The target is a BlaI/MecI/CopY family transcriptional regulator from Oscillospiraceae, and the chain used here may be one domain of it: MPFKQKRLGDAELEIMQIIWTTEEPVSASWIHERLLASRSWPLPSVMTSLTRLVEKGYVRCDKAGRSNLYSALISEAAYRQTEGSSFLSRVFGNSLPNFVASLYDAHALTQEDIDELRAYLDELEAKSRDD
The binder is a 93-residue minibinder, and its starting sequence was: SRYARRYRRIARRARRRLEARLSPEAARDAGELLERFVERMERPPDGRITYEEFPGGLGEALMLARRIPDPAEGREAFSLVGAALLLRYVASQ

Predicted structure:
């Protein structure tokens, strides 16, 4: 069954990217220390975001002695798959032509790129007729 | 394989565009992402990109774009990487 979850805010995603660097359950302070390498976050803000991640089904919280330990329920690979699929669905209505048009408007396609797309489409059309 | 050579050419063309249009750091990160996709393609027996791999690749590009501090640069990085991914997906079918 494909994972369908609420979207992550930027703070939540940063925490997940740290959790995904390890397979071991980790404490909020372990995560907090790693966030301090890139920005100043109060530990309570990290803990609030972890609570939200548990509520969204991204993280499991287990009690280990006096500390809570957190581990990912959703892998990084699964998150990327869901994000890509959701982007295509929400933004372009699963319309590949609309996605191509947006890339063209953004000047992200060279003439060589367009020529290759055309050649491939011709190949697909020929295969379809031979079937 | 010839699929790997084709994908390397597409990736190199895209990397030149990244370097011309993005900051050095963003271009490096986006280019490394493209190279990882080339490496993954070389491991499967036939070198094809499955449907599941295309959305996953877009997801990786979205995560890259979100890490770029300037949102306009992030959107540009996504568009350039997205174009390369589309070409490889279509060409591998």
């Amino acid at each position: 069954m494909p994972f369908k979850q609420k979207r992550l805010g930027d703070a939540e995603l940063e925490i997940m990217q740290i959790i995904w660097t390890t397979e071991e359950p980790v404490s909020a302070s372990w995560i907090h220390e790693r966030l301090l390498a890139s920005r100043s976050w109060p530990l309570p803000s990290v803990m609030t975001s972890l609570t939200r991640l548990v509520e969204k089904g991204y993280v499991r919280c287990d009690k280990a002695g006096r500390s809570n330990l957190y581990s990912a329920l959703i892998s990084e690979a699964a998150y990327r798959q869901t994000e890509g699929s959701s982007f295509l669905s929400r933004v372009f209505g699963n319309s590949l032509p609309n996605f191509v048009a947006s890339l063209y408007d953004a000047h992200a396609l060279t003439q060589e790129d367009i020529d290759e797309l055309r050649a491939y489409l011709d190949e697909l059309e020929a295969k379809s007729r031979d079937d | 394989s010839r699929y790997a050579r084709r994908y390397r050419r597409i990736a190199r063309r895209a990397r030149r565009r990244l370097e011309a249009r993005l900051s050095p750091e963003a271009a490096r990160d986006a280019g490394e992402l493209l190279e990882r996709f080339v490496e993954r393609m070389e491991r499967p027996p036939d070198g094809r990109i499955t449907y599941e791999e295309f959305p996953g690749g877009l997801g990786e590009a979205l995560m890259l774009a979100r890490r770029i501090p300037d949102p306009a640069e992030g959107r540009e990085a996504f568009s350039l990487v997205g174009a390369a991914l589309l070409l490889r997906y279509v060409a591998s079918q």

Regulators of this family are best known as DNA-binding repressors, some of which control resistance to beta-lactam antibiotics. The binding site had three kinds of surface. One was acidic, with target residues Glu112, Asp113 and Glu116 close together. The second was greasy, built from target residues such as Phe87, Leu88, Phe99, Leu103, Leu109 and Leu117. The third was a more polar stretch around target Arg80 and Gln81. The binder met them with three helices. Helix 1 carried a row of arginines (Arg9, Arg13, Arg17, Arg21) toward the acidic patch and the nearby loop at target His107. Helices 3 and 4 supplied mostly nonpolar side chains, with helix 3 also reaching Arg80 and Gln81. None of these proteins was made or tested in a laboratory: the structures are computed models, and every statement about binding is a prediction.

Trial 1 tested Pro55Leu on helix 3 of the binder. Pro55 had rested against target Gln81, Gly84 and Ser85. After the swap, the binder was predicted to hold on to the target far more tightly than the starting design did, so Pro55Leu was carried forward. Leu55 kept only the Ser85 contact, while the binder's Met63 gained one with target Leu13 and its Glu60 lost a salt bridge with target Arg80. That tally does not explain the gain; one possibility is that leucine simply suits a helix better than proline does.

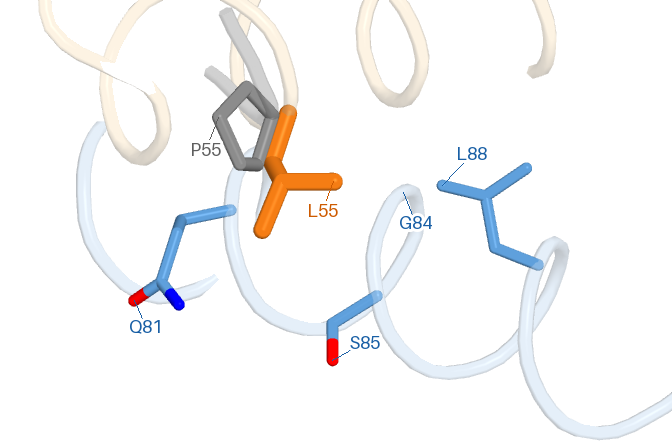
Pro55Leu beside target residues Gln81, Gly84, Ser85 and Leu88, with the old side chain in gray, the new one in orange and the target in blue. These views use one predicted model apiece and draw its polar contacts as dashes; a bond that most other predictions lack is treated as absent in the text.

Trial 2 tested Ile10Ser + Ala91Gly, on binder helices 1 and 4. Neither original residue had a lasting contact with the target. Scored against the best design so far, the pair came out neutral in predicted binding, and it was not carried forward. Ser10 grazed target Glu116 and Gly91 grazed target Tyr120. Both positions probably sat too far toward the rim for such small changes to matter.

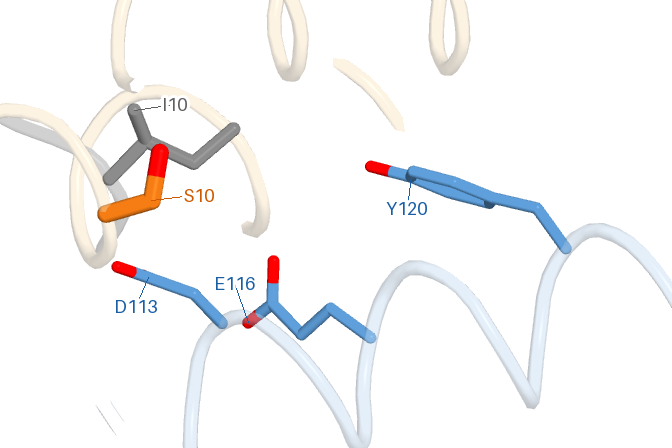
Ile10Ser beside target residues Asp113, Glu116 and Tyr120.

Trial 3 tested Gly56His on helix 3, next to the new Leu55. Gly56, with no side chain to offer, had made only slight contact with target Arg80 and Gln81. The predicted change in binding was a large decrease, and the swap was dropped. The model no longer placed the binder reliably, so no new contacts can be read from it. The bulkier histidine may have crowded a spot where glycine had left room.

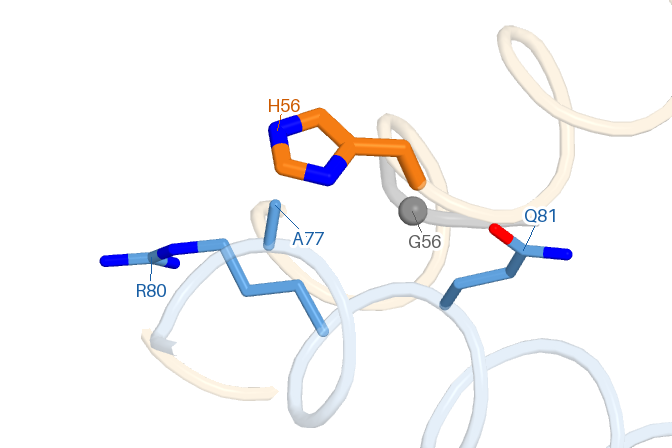
Gly56His beside target residues Ala77, Arg80 and Gln81.

Trial 4 tested Leu62Phe, also on helix 3, where Leu62 had pressed against target Phe87. Set against the best design so far, the variant was predicted to underperform it by a wide margin, and Leu62 stayed. Phe62 still met Phe87, and the binder's Glu60 even regained its salt bridge with target Arg80, so the contacts do not account for the drop. The larger ring may have fitted poorly in a space that suited leucine.

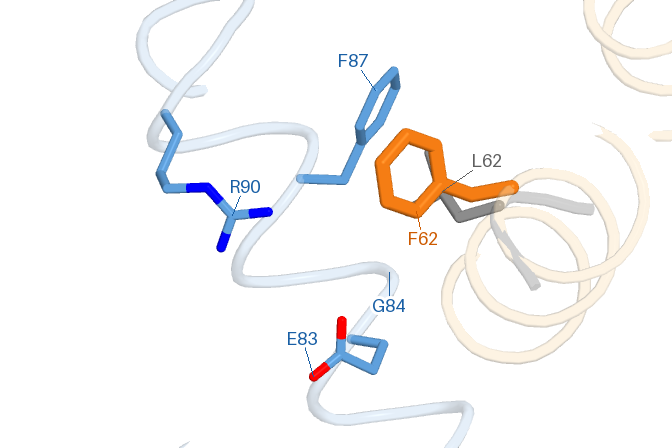
Leu62Phe beside target residues Glu83, Gly84, Phe87 and Arg90.

Trial 5 tested Phe78Pro + Gln93Val. Phe78, on helix 4, had lain against target Phe87 and Phe99, while Gln93, near the binder's end, had no lasting contact. The double variant showed much poorer predicted binding and was set aside. Its placement on the target was too uncertain to interpret. Losing an aromatic side chain from a greasy patch, and putting a helix-disrupting proline there, is a likely cause, though the two swaps were not separated.

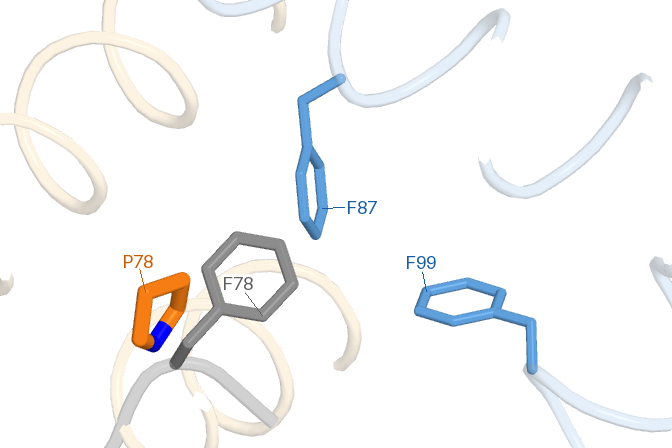
Phe78Pro beside target residues Phe87 and Phe99.

Trial 6 tested Leu58Arg on helix 3. Leu58 had nestled against target Leu88 and Phe99. After the swap, the binder was predicted to hold on far more loosely than the best design so far, and Leu58 was kept. The model gave no dependable arrangement for Arg58. A charged side chain would be expected to pay a price for being buried among nonpolar neighbors.

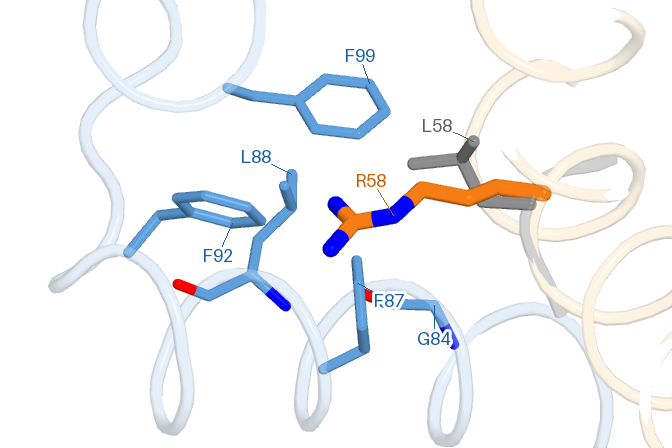
Leu58Arg, laid onto the earlier design's pose, beside target residues Gly84, Phe87, Leu88, Phe92 and Phe99.

Trial 7 tested Arg13Lys + Glu52Gln. On helix 1, Arg13 had paired with target Asp113 and lain against Glu112; on helix 3, Glu52 had sat against target Gln81. Scored against the best design so far, the predicted verdict was neutral, so the pair was not carried forward. Lys13 formed salt bridges with both Glu112 and Asp113, and Gln52 made only a light contact with Gln81. Elsewhere, the binder's Glu60 regained its salt bridge with target Arg80, while its Arg17 let go of the His107 backbone and Thr110. Lysine keeps the positive charge, which probably helped it stand in for arginine.

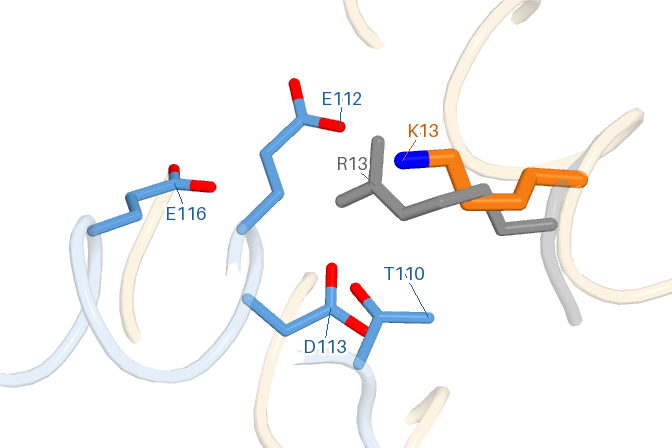
Arg13Lys beside target residues Thr110, Glu112, Asp113 and Glu116.

Trial 8 tested Arg9Gln on helix 1, where Arg9 had formed a salt bridge with target Glu116. The predicted change in binding was essentially none, and the best design so far stayed as it was. Gln9, being uncharged, lost the salt bridge and found no lasting contact, and the binder's Arg17 again lost its contacts with His107 and Thr110. The other arginines facing this acidic patch may have made up for the loss.

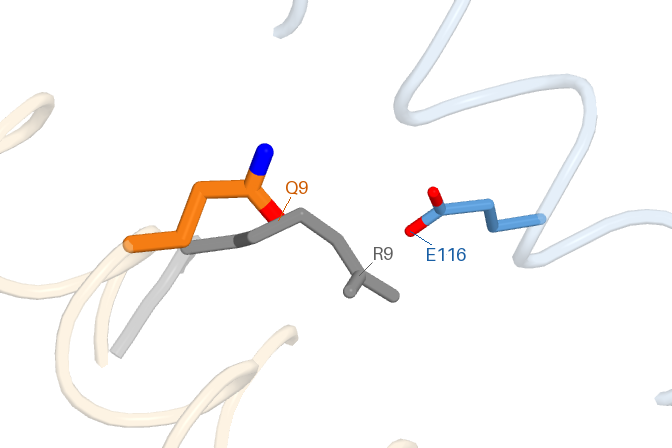
Arg9Gln beside target residue Glu116.

Trial 9 tested Met63Pro in helix 3. Met63 had spread across target Leu13, Gln17, Tyr79 and Arg80. Against the best design so far, the variant was predicted to fall far short, and it was rejected. Pro63 kept only a faint touch on Arg80. The binder's Arg6 gained a salt bridge with target Glu116, but contacts from Arg13, Arg17 and Arg66 were lost. The likely reason is that proline, which tends to disrupt helices, replaced a long side chain with broad contact.

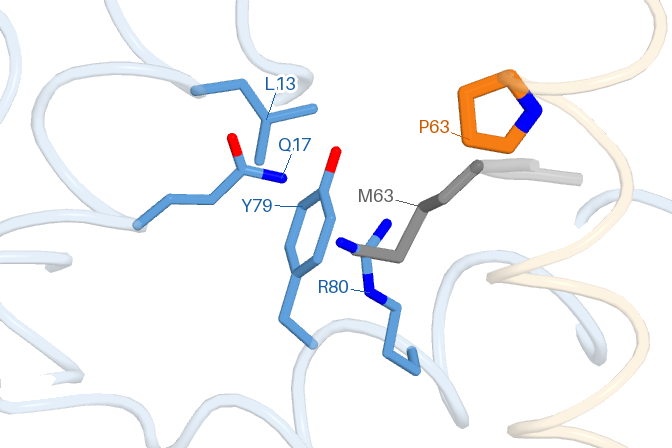
Met63Pro beside target residues Leu13, Gln17, Tyr79 and Arg80.

Trial 10 tested Gly56His + Glu60Ser, returning to position 56 with a second swap one helical turn away. Gly56 had barely met target Arg80 and Gln81, and Glu60 had lain against Arg80. The double variant showed better predicted binding, and both swaps were carried forward. His56 now sat against target Ala77 and Arg80, and Ser60 hydrogen-bonded to Arg80 while still resting on it. Some helix 1 contacts, from Arg13 and Arg17, disappeared. Since His56 had fared badly beside Glu60, the smaller Ser60 may have made room for it; Glu60Ser was never tried alone, so its own share is unknown.

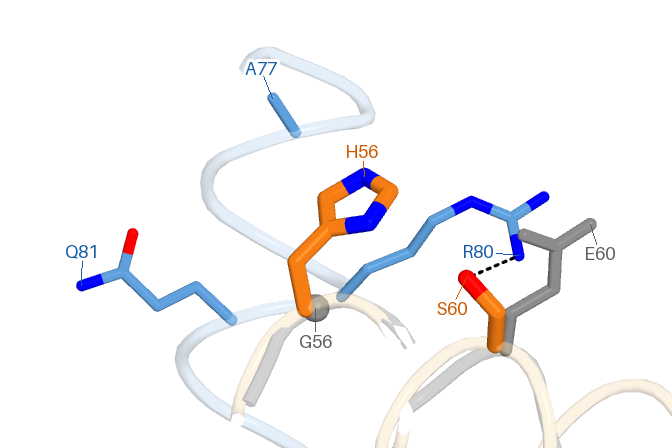
Gly56His + Glu60Ser beside target residues Ala77, Arg80 and Gln81.

Trial 11 tested Phe78Ile + Ala83Leu on helix 4. Phe78 had touched target Phe87 and Phe99, and Ala83 had fitted against Ala108 and Leu109. After the two swaps, the binder was predicted to hold on far more loosely than the best design so far, and neither was kept. Ile78 reached Phe87 but not Phe99, and Leu83 exchanged Ala108 for Leu103. The binder's Leu58 and Ser79 gained contacts with Phe87 and Leu103, but Arg17 lost its salt bridge with Asp113, and Arg21 its hydrogen bonds to the backbone of Ala106 and His107. The bulkier Leu83 may have shifted the binder, though the pair leaves this open.

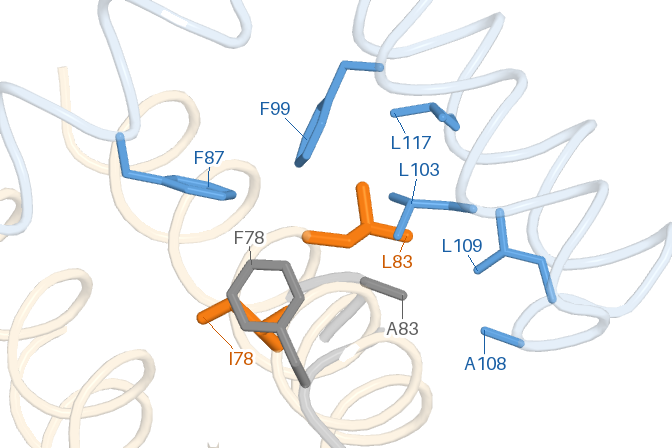
Phe78Ile + Ala83Leu beside target residues Phe87, Phe99, Leu103, Ala108, Leu109 and Leu117.

Trial 12 tested Phe78Lys + Ala83Val, at the same two positions with the same original contacts. Scored against the best design so far, the predicted verdict was a heavy loss, and the pair was discarded. The modelled placement was unreliable, so the contacts of the new residues are unknown. A lysine facing two target phenylalanines is a plausible culprit, but the effect of Val83 was not isolated.

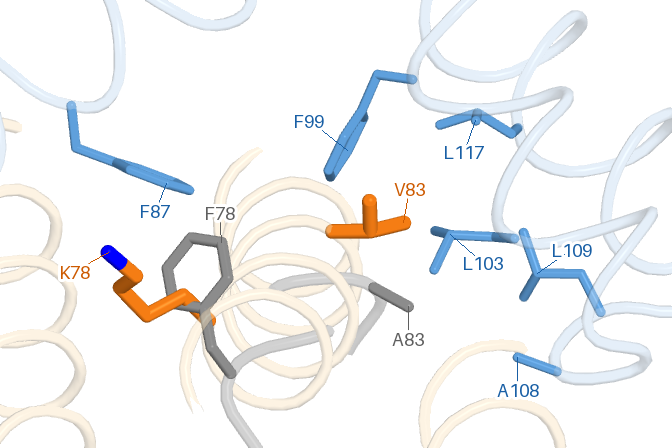
Phe78Lys + Ala83Val beside target residues Phe87, Phe99, Leu103, Ala108, Leu109 and Leu117.

Trial 13 tested Ser60Tyr on helix 3, where Ser60 had hydrogen-bonded to target Arg80 and rested against it. The predicted change in binding was a large decrease, and Ser60 remained. Tyr60 still lay against Arg80 but no longer hydrogen-bonded to it. That one lost bond seems small for so large a drop; the bulk of tyrosine may also have been hard to fit.

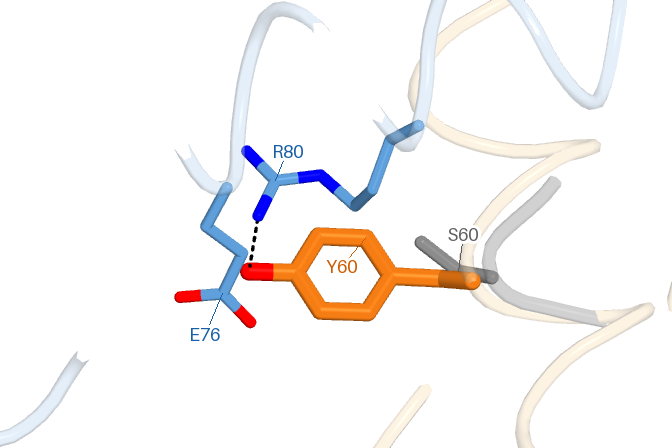
Ser60Tyr beside target residues Glu76 and Arg80.

Trial 14 tested Arg21Lys on helix 1. The side chain of Arg21 had hydrogen-bonded to the backbone of target Ala106 and His107 and lain against His107. Against the best design so far, the variant was predicted to do worse, and Arg21 was retained. Lys21 made no lasting contact, although the binder's Arg13 and Arg17 picked up contacts with target Glu112 and Thr110. Keeping the charge was apparently not enough; arginine's larger hydrogen-bonding group probably suited this spot better.

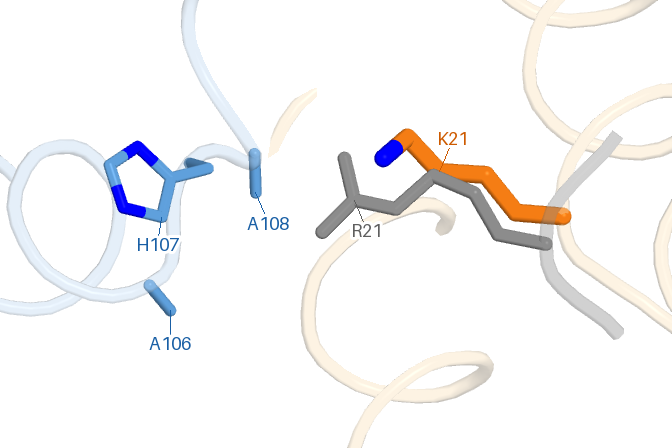
Arg21Lys beside target residues Ala106, His107 and Ala108.

Trial 15 tested Gly82Ala + Arg88Met on helix 4. Gly82 had only brushed target Phe99 and Leu103, and Arg88 had no lasting contact. The double variant showed unchanged predicted binding, and the best design so far stood. Ala82 brushed the same two residues and Met88 still touched nothing steadily. With so little altered at the interface, a flat result was unsurprising.

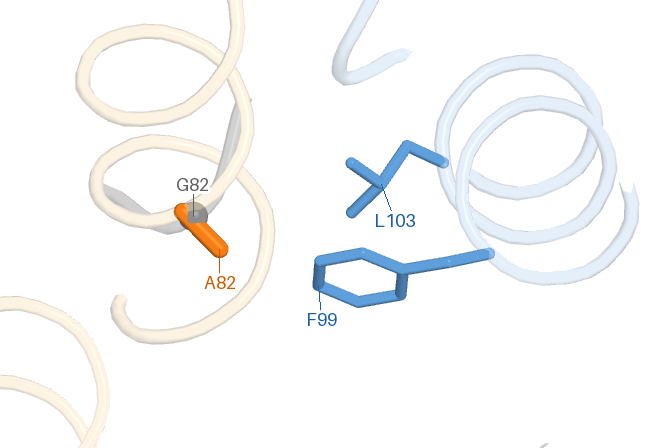
Gly82Ala beside target residues Phe99 and Leu103.

Trial 16 tested Glu52Tyr at the start of helix 3, where Glu52 had sat against target Gln81. After the swap, the binder was predicted to hold on far more loosely than the best design so far, and Glu52 was kept. No trustworthy placement emerged for Tyr52. The large aromatic ring may have been too big for this position, but without a clear model that remains a guess.

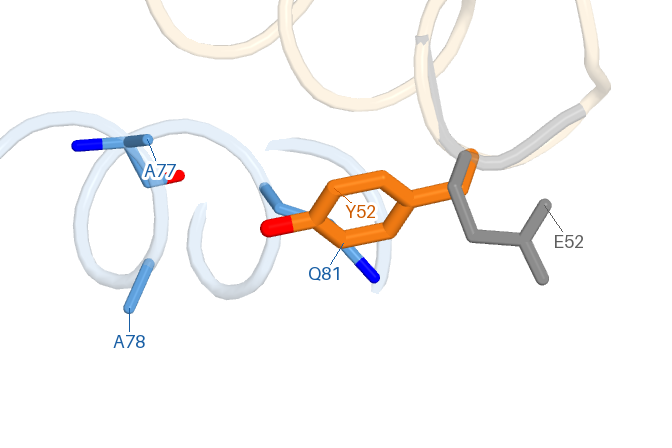
Glu52Tyr, laid onto the earlier design's pose, beside target residues Ala77, Ala78 and Gln81.

The best design overall was therefore the one from trial 10, carrying Pro55Leu, Gly56His and Glu60Ser and predicted to bind far better than the start: SRYARRYRRIARRARRRLEARLSPEAARDAGELLERFVERMERPPDGRITYEEFLHGLGSALMLARRIPDPAEGREAFSLVGAALLLRYVASQ

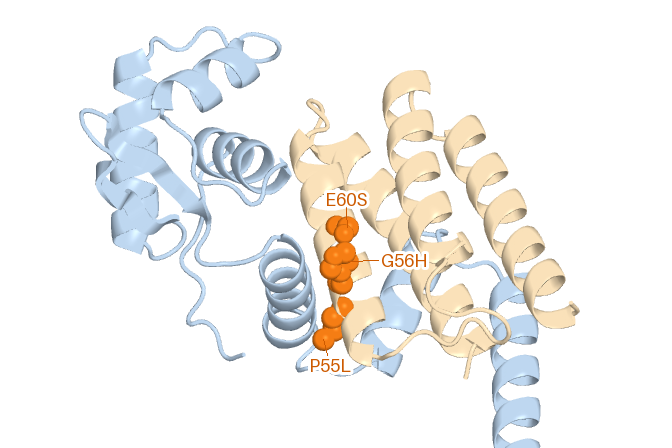
The whole final complex, with the target in pale blue, the binder in pale orange and the side chains that differ from the start as orange spheres.

Taken together, the predictions favored a binder that matched each part of this target with its own chemistry. Against the greasy surface, they favored nonpolar side chains of the right size: Leu58 toward target Leu88 and Phe99, Leu62 toward Phe87, and Met63 across Leu13, Gln17, Tyr79 and Arg80. Phe78, set against Phe87 and Phe99, belonged to the same group, although every swap there came with another. Ala83 is less certain, since its larger replacements were tried only alongside changes at Phe78. Around target Arg80 and Gln81, the predictions favored Leu55, and His56 together with a small Ser60; His56 beside Glu60 did poorly, as did tyrosine at position 60 or 52. On helix 1, positive charge suited the acidic patch, yet no single contact there was shown to be essential: Arg9 could become glutamine, and Arg13 lysine alongside Glu52Gln, with little predicted cost. Arg21 was more particular, and lysine did not replace it. What the predictions advised against was charge in the greasy surface, proline within the contacting helices, and extra bulk where a side chain already fitted closely.